Q: What chemical problem does this site on tRNA(adenine(34)) deaminase pose for a nanobody?

A: It mixes aromatic and aliphatic side chains with charged and polar ones. A binder has to cover the greasy patches without stranding polar groups or pressing like charges together. All the structures and binding effects here come from computation, not measurement.

Q: Take these sequences, each numbered sequentially rather than by an antibody scheme.

Target: MDLKDYLENVTIKRSENKRESWDEYFKKIAKIIAERSTCTHRKVGAVIVKDKRILATGYNQPPSGFPHCDEIGCIRDDLGIPSGRNQEICYGLHAEQNALMQAAKFGISTEGATMYVTHKPCSVCARLIINAGIKRVVYIEGYPDPLTDFFFGKCEIEVEGDENR

Starting nanobody: QVQLQESGGGLVQAGGSLRLSCAASGTILKIIEMGWYRQAPGKERELVASILITGSTNYADSVKGRFTISRDNAKNTVYLQMNSLKPEDTAVYYCAVLAFDPGHGPFAPMYWGQGTQVTVSS

Computed backbone of the complex, before any changes:
């Protein structure tokens, strides 16, 4: 191959950016936050970010000062509540809720922010997220939730994530 | 409480190098992320570089290839090696640490240093 042929066929083959995207970076932080949870069923983590600045974090856990679920036991298990039913019967606050409450506790605005969360928000959390002024939600995994999708769609929340079946 | 102690700022000629250092101390359960932010006069504070407990790094586009972030987990210390410095790098540089501590419940707050001045003369 002569130089002319090479130059005519050369392309910029370097990955535009082999560094991790900011979305992937903050999703990793959400996963690390989730590891702190003492929930025996699902560990969830959330990170609220604006302009690459972490504003607040949270993981699912009972309120501060209440025993952890691995100490007192899971009320859902103790009452025999089937998966997916009566989800309001739980000692724990959701990661999204705790992240928003950190922002409130420290007087930090979440207006215009992005929430990274390990699991798709439920419809209660979706409404809280909307009223907190968050404009974008990135989740790692989750199940379809038509009511969550409805609220995020109607309120023009940008949503990214992979759904499970 | 988490306390941050920054060092290494100063005046340097364009094209020169500086190494910033920041040590975290106090009651720390787990450091998740350490990083450097900067704020030039009249501008908002911006992220420069960050590093996760796992070793993953990220950089602002304006410093990529010139700055390197690293950490020493044993000392809870983060470093920023700044090479090929330009006048536009002039700013107050702030260390930031995302960490769990026992006083904050289900949160990991962001802790901030007091800042160190970096001035790059032409």
């Amino acid at each position: 191959m002569d130089l002319k042929d090479y130059l005519e066929n050369v392309t910029i083959k370097r990955s535009e950016n082999k560094r991790e995207s900011w979305d992937e970076y903050f999703k990793k932080i959400a996963k690390i936050i989730a590891e702190r949870s003492t929930c025996t069923h699902r560990k969830v983590g959330a990170v609220i970010v604006k302009d690459k600045r972490i504003l607040a974090t949270g993981y699912n856990q009972p309120p501060s000062g209440f025993p952890h679920c691995d100490e007192i036991g899971c009320i859902r298990d103790d009452l025999g509540i089937p998966s997916g039913r009566n989800q309001e019967i739980c000692y724990g606050l959701h990661a999204e809720q705790n992240a928003l409450m950190q922002a409130a506790k420290f007087g930090i605005s979440t207006e215009g922010a992005t929430m990274y969360v390990t699991h798709k928000p439920c419809s209660v959390c979706a409404r809280l997220i909307i009223n907190a002024g968050i404009k974008r939600v990135v989740y790692i995994e989750g199940y379809p939730d038509p009511l969550t999708d409805f609220f995020f769609g109607k309120c023009e929340i940008e949503v990214e994530g992979d759904e499970n079946r | 409480q988490v306390q941050l102690q920054e060092s290494g700022g100063g005046l340097v000629q364009a094209g020169g190098s500086l190494r910033l250092s920041c040590a975290a101390s106090g009651t720390i359960l787990k450091i998740i992320e350490m990083g450097w932010y900067r704020q030039a006069p009249g501008k908002e504070r911006e992220l420069v570089a960050s590093i996760l407990i796992t070793g993953s790094t990220n950089y602002a586009d304006s410093v990529k290839g010139r700055f390197t972030i690293s950490r020493d987990n044993a000392k809870n210390t983060v470093y920023l090696q700044m090479n090929s410095l330009k006048p536009e790098d002039t700013a107050v540089y702030y260390c930031a640490v995302l960490a769990f501590d026992p006083g904050h419940g289900p949160f990991a707050p962001m802790y901030w240093g007091q800042g160190t001045q970096v001035t790059v003369s032409s």

Does L98Y/P109Q leave binding intact?

A: Yes, predicted binding is essentially untouched. In the binder's CDR3, Tyr98 keeps leucine's packing against target Ile54 and Thr57 and adds hydrogen bonding to Thr57. Gln109, like proline, only grazes the target. Binder Pro106 and Ala108 lose backbone hydrogen bonds to target Tyr59 and Thr57, perhaps offsetting the gains. The starting design stays.

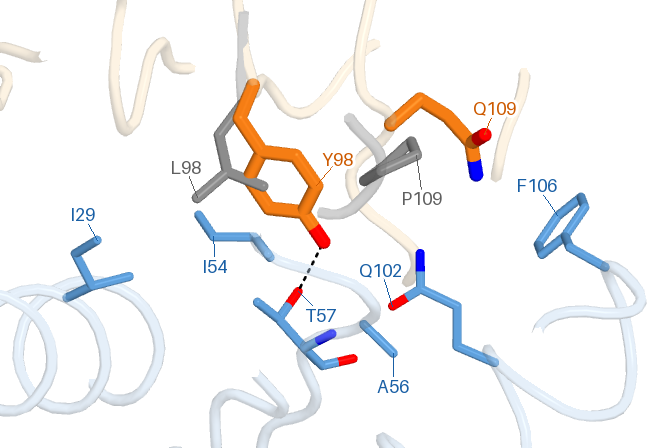
L98Y/P109Q near target Ile54, Thr57, Gln102 and Phe106, with old side chains gray, new ones orange and target residues blue. Only one of the repeated predictions is pictured each time, with dashes for its possible hydrogen bonds; the description keeps to bonds found in a majority of the models.

Q: Would L52P/Y59M be considered an affinity-maturing change?

A: No, it sharply erodes predicted affinity, and the candidate has no reliable pose. Binder Leu52 in CDR2 rests against target Tyr25, Lys28 and Ile29, while binder Tyr59 is peripheral. Proline may remove that packing and distort the backbone, though the methionine cannot be excluded as a cause.

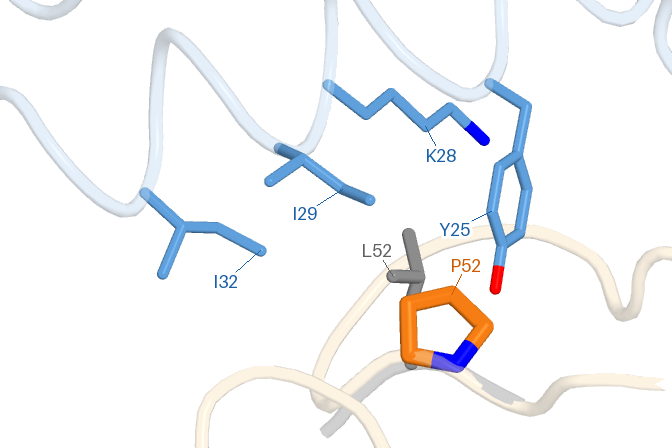
L52P, overlaid on the earlier pose, beside target Tyr25, Lys28 and Ile29.

Q: Would F107K/M110V help or hurt the interaction with the target?

A: Hurt, badly, in the prediction. No convincing binding mode emerges. In CDR3, Phe107 lies against target Gln102, and Met110 against target Ile54. Trading a ring for a charge while shortening the methionine plausibly strips away nonpolar contact.

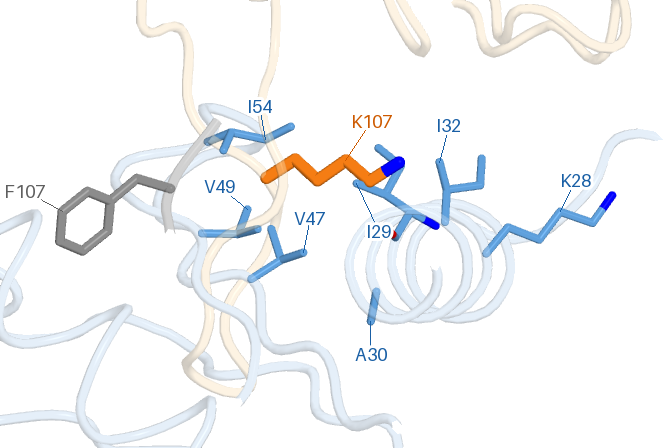
F107K, overlaid on the earlier pose, with target Ile29, Ile32 and Ile54.

Q: Would you expect F100Y/P109F to loosen this binder's hold on the target?

A: No, the predicted hold tightens greatly. Binder Tyr100 keeps the ring's contact with target Arg36 and Tyr59, though not Ile33, and its hydroxyl may suit those polar neighbours. Phe109 reaches target Phe106, which proline does not, and binder Ala108 gains a backbone hydrogen bond to target Gln102. Neither substitution can be credited alone. This becomes the best design so far.

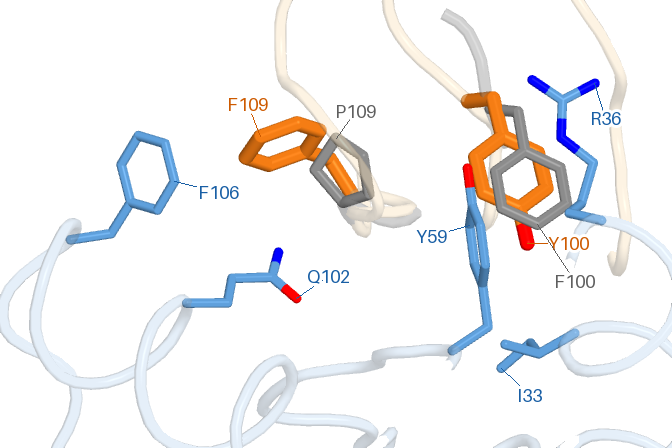
F100Y/P109F among target Ile33, Arg36, Tyr59, Gln102 and Phe106.

Q: Suppose L52I/M110Q were introduced into that binder. What would happen to its binding?

A: Probably little change, by the prediction, so neither is kept. Binder Ile52 still covers target Tyr25, Lys28 and Ile29, losing Ile32. Gln110 gives up methionine's packing on target Ile54, while binder Glu33 settles against target Tyr25 and Ile29, possibly compensating.

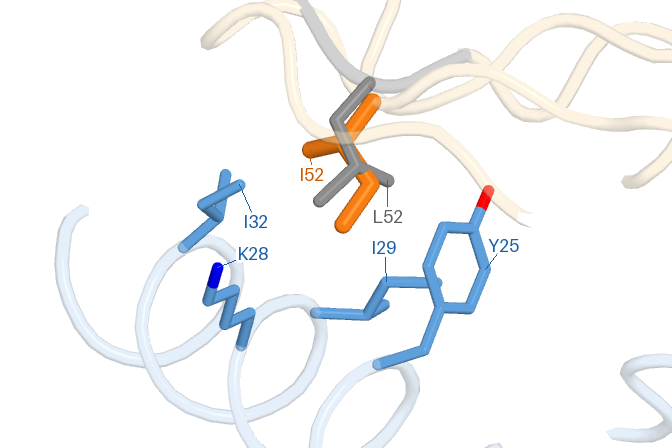
L52I beside target Tyr25, Lys28, Ile29 and Ile32.

Q: Does L52Y/G105L leave binding intact?

A: No, it severely impairs predicted binding, leaving the pose unresolved. Tyrosine may be too bulky for the place binder Leu52 fills against the target helix. Binder Gly105 has no lasting contact, but CDR3 may need the backbone angles glycine allows. Either could be responsible.

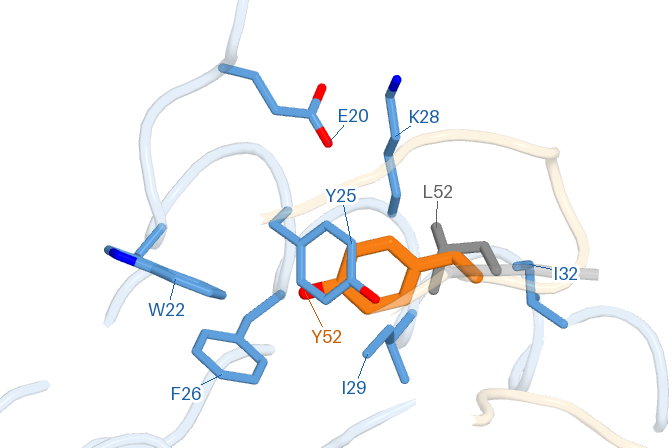
L52Y, overlaid on the earlier pose, near target Tyr25, Lys28, Ile29 and Ile32.

Q: Would S56R/Y59V count as affinity maturation?

A: No, predicted affinity falls. Binder Ser56 hydrogen bonds to target Lys28. Arginine gives that up and forms a salt bridge with target Glu20, but also puts positive charge beside Lys28, which may outweigh the gain. Binder Val59, like tyrosine, only brushes target Trp22.

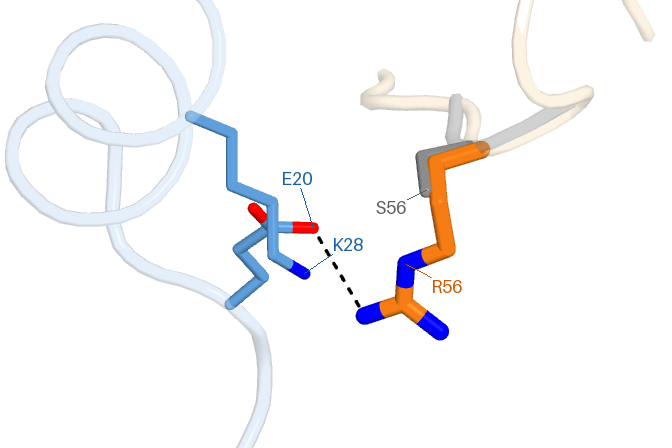
S56R with target Glu20 and Lys28.

Q: Would K30V/F109T help or hurt?

A: Neither, really, as modelled, and the best design so far stands. Val30 in CDR1 forfeits lysine's salt bridge with target Glu35. Binder Thr109 exchanges packing on target Phe106 for a hydrogen bond to Gln102, and binder Pro106 regains its backbone bond to target Tyr59. The trades may balance, suggesting that position 109 need not be aromatic.

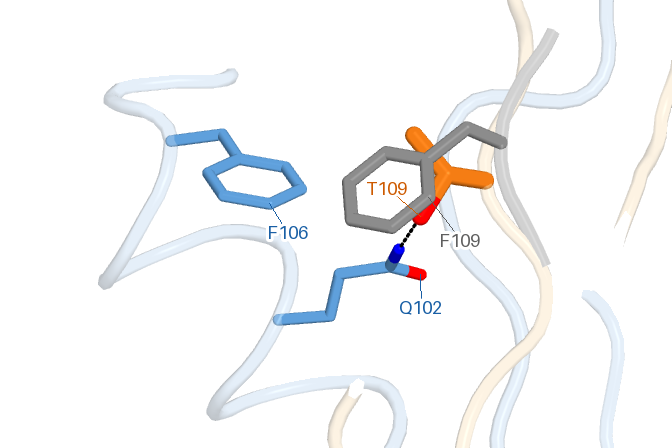
F109T beside target Gln102 and Phe106.

Q: Would you expect S56K/Y100F to loosen the hold?

A: Yes, the computed hold loosens, and the pose moves. Binder Lys56 abandons serine's hydrogen bond to target Lys28 and lies against Trp22 and Tyr25. Binder Phe100 recovers contact with target Ile33 but lacks the hydroxyl. As with arginine, a positive charge at 56 may be unwelcome near Lys28, although the reversion at 100 could contribute.

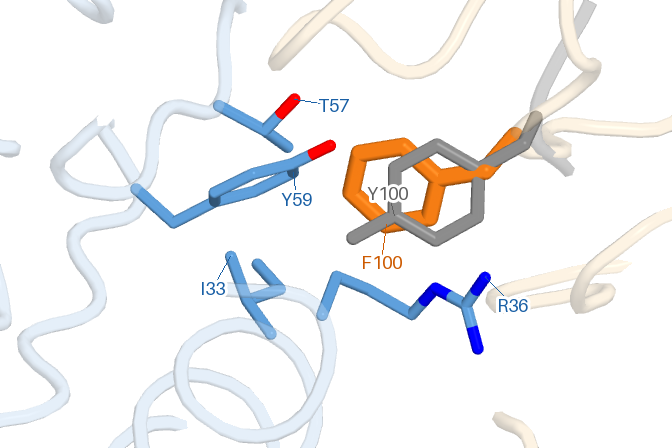
Y100F among target Ile33, Arg36 and Tyr59.

Q: Suppose L29P/L52I were introduced. What would happen?

A: Predicted binding would hardly change, so the pair is set aside. Binder Leu29 only skims target Arg36, leaving proline little contact to lose. Binder Ile52 again holds target Tyr25, Lys28 and Ile29 without Ile32. A branched aliphatic side chain seems sufficient there.

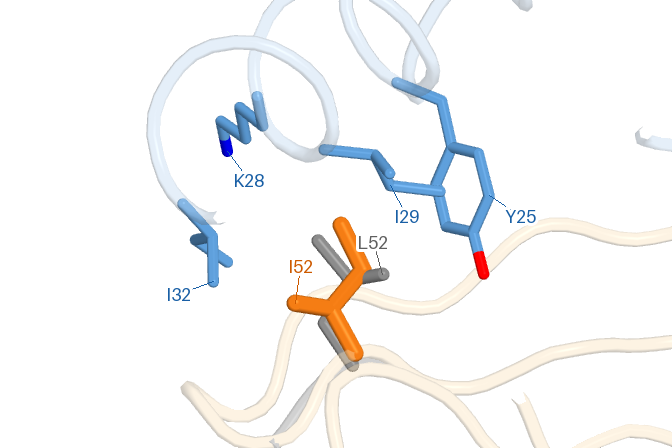
L52I against target Tyr25, Lys28, Ile29 and Ile32.

Q: Does Y59D/P106Q leave binding intact?

A: Yes, and it improves predicted binding. Binder Gln106 retains proline's packing on target Tyr59 and Gln61, and its amide adds hydrogen bonds to Gln61, Ser64 and Asn98. Binder Asp59 stays at the fringe of target Trp22. The contacts point to glutamine suiting this polar patch, though it is not tested alone. Both substitutions enter the best design so far.

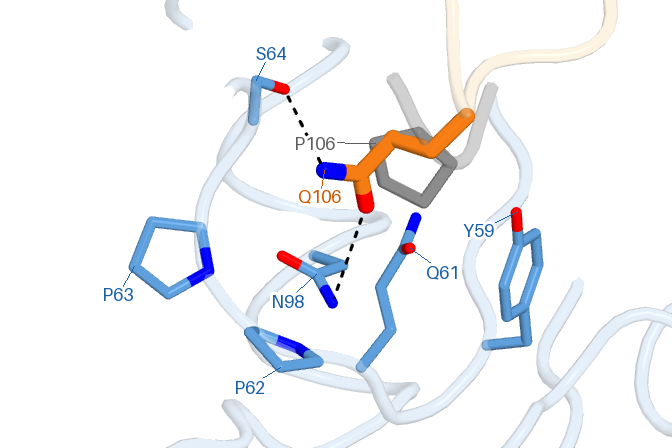
P106Q among target Tyr59, Gln61, Ser64 and Asn98.

Q: Would E33R/Y100F be considered affinity-maturing?

A: No, predicted affinity drops steeply, with no dependable pose. Glu33 in CDR1 sits at the edge of target Tyr25, Ile29 and Ile54, where a longer, positive arginine may not fit. Binder Tyr100, against target Ile33, Arg36 and Tyr59, again loses its hydroxyl. Their effects cannot be separated.

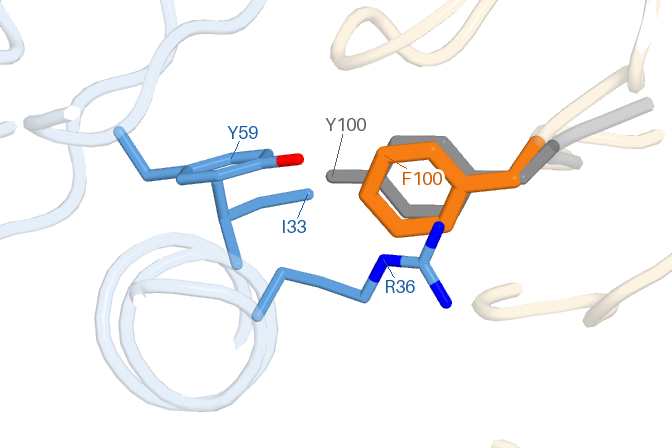
Y100F, overlaid on the earlier pose, with target Ile33, Arg36 and Tyr59.

Q: Would N58I/F109R help or hurt the interaction?

A: Neither, according to the prediction, and they are not retained. Ile58 in CDR2 keeps asparagine's packing on target Trp22 and Tyr25 but cannot hydrogen bond to the backbone of Glu20. Binder Arg109 lies against target Phe106 as phenylalanine does, so its long side chain apparently can stand in for the ring.

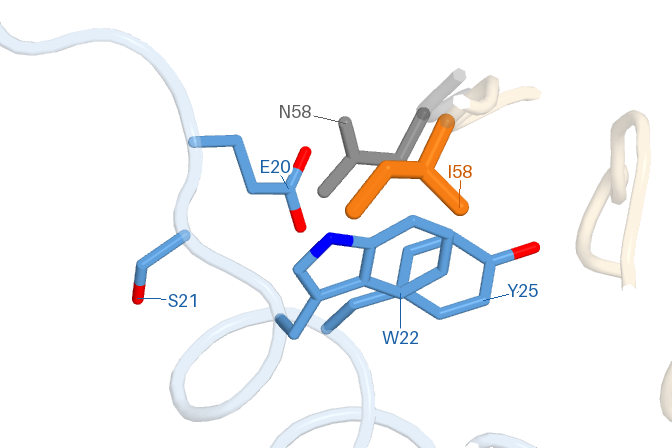
N58I beside target Glu20, Trp22 and Tyr25.

Q: Would you expect S56I/F109M to loosen the hold?

A: No, the modelled hold is about the same, and the best design so far remains. Binder Ile56 replaces the hydrogen bond to target Lys28 with packing, and binder Met109 maintains contact with target Phe106. This suggests that the trouble with arginine and lysine at 56 lies in their charge or length more than in the missing bond.

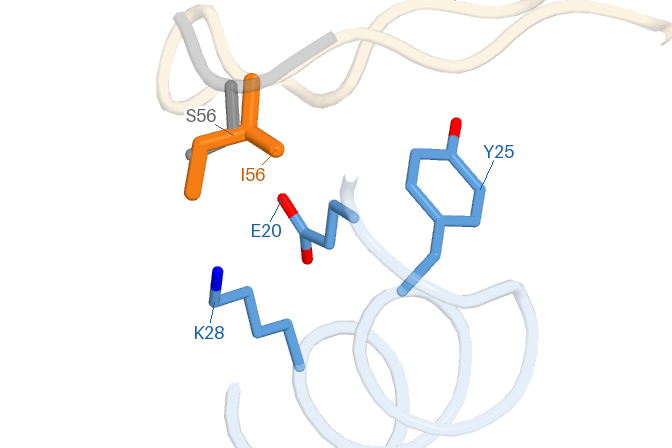
S56I near target Glu20, Tyr25 and Lys28.

Q: Suppose K30R/E33D were introduced. What would happen to binding?

A: It would likely improve, by the prediction. Binder Lys30 has only slight contact with target Glu35 in the best design so far, whereas Arg30 forms a salt bridge. The shorter binder Asp33 hydrogen bonds to target Tyr25 and nestles against Tyr25 and Ile29, while binder Ser50 loses its hydrogen bonding to Tyr25. Both substitutions keep their charge, so better geometry is a plausible explanation. The pair is carried forward.

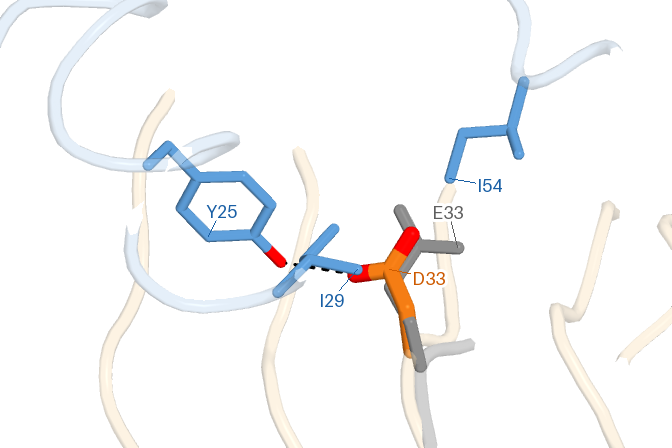
E33D beside target Tyr25, Ile29 and Ile54.

Q: Does S50F/N58L leave binding intact?

A: No, predicted binding is heavily impaired and the binder shifts. Its Ser50 and Asn58 both lie against target Trp22 and Tyr25, with Asn58 also bonding to the backbone of Glu20. Neither replacement keeps a stable contact. Since isoleucine is tolerated at 58, crowding by Phe50 is the likelier cause, though unproven.

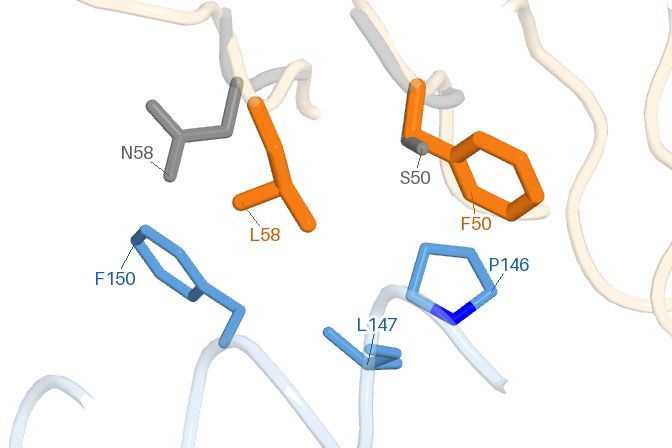
S50F/N58L, with the old binder overlaid on the new pose, and target Pro146, Leu147 and Phe150.

Q: Would Q106F/F109P be an affinity-maturing change?

A: No, it greatly erodes predicted affinity, and no trustworthy pose is found. Phenylalanine cannot reproduce binder Gln106's hydrogen bonds to target Gln61 and Ser64. Proline at 109 removes the ring that lies against target Gln102 and Phe106 and may constrain CDR3. Both could matter.

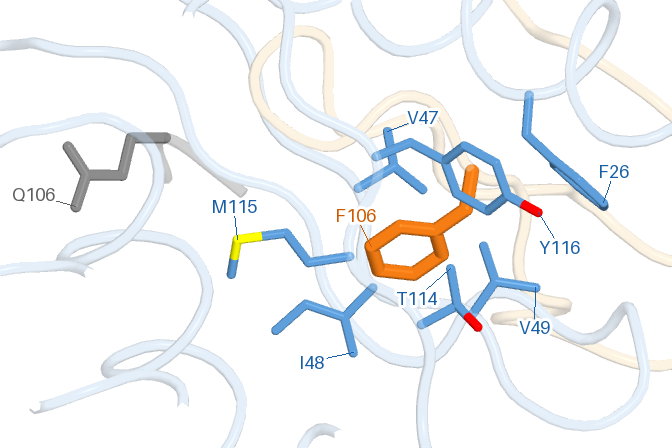
Q106F, overlaid on the earlier pose, with target Phe26, Val47, Ile48 and Val49.

Q: Which design is best overall?

A: The one carrying K30R/E33D/Y59D/F100Y/P106Q/P109F. It is predicted to bind far better than the start, with a confidently modelled interface.

Final nanobody: QVQLQESGGGLVQAGGSLRLSCAASGTILRIIDMGWYRQAPGKERELVASILITGSTNDADSVKGRFTISRDNAKNTVYLQMNSLKPEDTAVYYCAVLAYDPGHGQFAFMYWGQGTQVTVSS

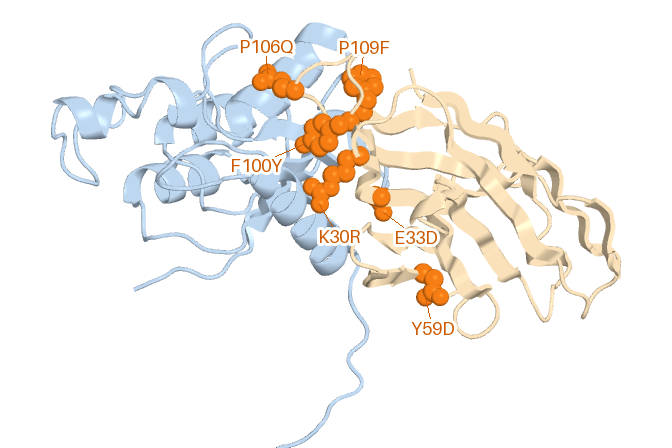
The final complex, with the target pale blue, the binder pale orange and side chains that differ from the start as orange spheres.

Q: What does this target want from a binder?

A: Around target Trp22, Tyr25, Lys28 and Ile29, the predictions favor a close fit: small serine at binder position 50, leucine or isoleucine at 52, aspartate at 33, and asparagine or isoleucine at 58. Arginine at 30 supplies a partner for target Glu35.

In CDR3, they favor tyrosine at 100 against target Ile33 and Arg36, and glutamine at 106 to hydrogen bond with Gln61 and Ser64. Binder Leu98 and Met110 cover target Ile54, while binder Phe107 and Phe109 cover target Gln102 and Phe106. Position 109 also appears to accept methionine, arginine or threonine.

They disfavor positive charge at binder positions 33, 56 and 107, large rings at 50, 52 and 106, proline at 52, leucine in place of Gly105, and undoing the substitutions at 100 or returning proline to 109. Each of these lessons comes from paired substitutions, so the role of any single residue remains an inference.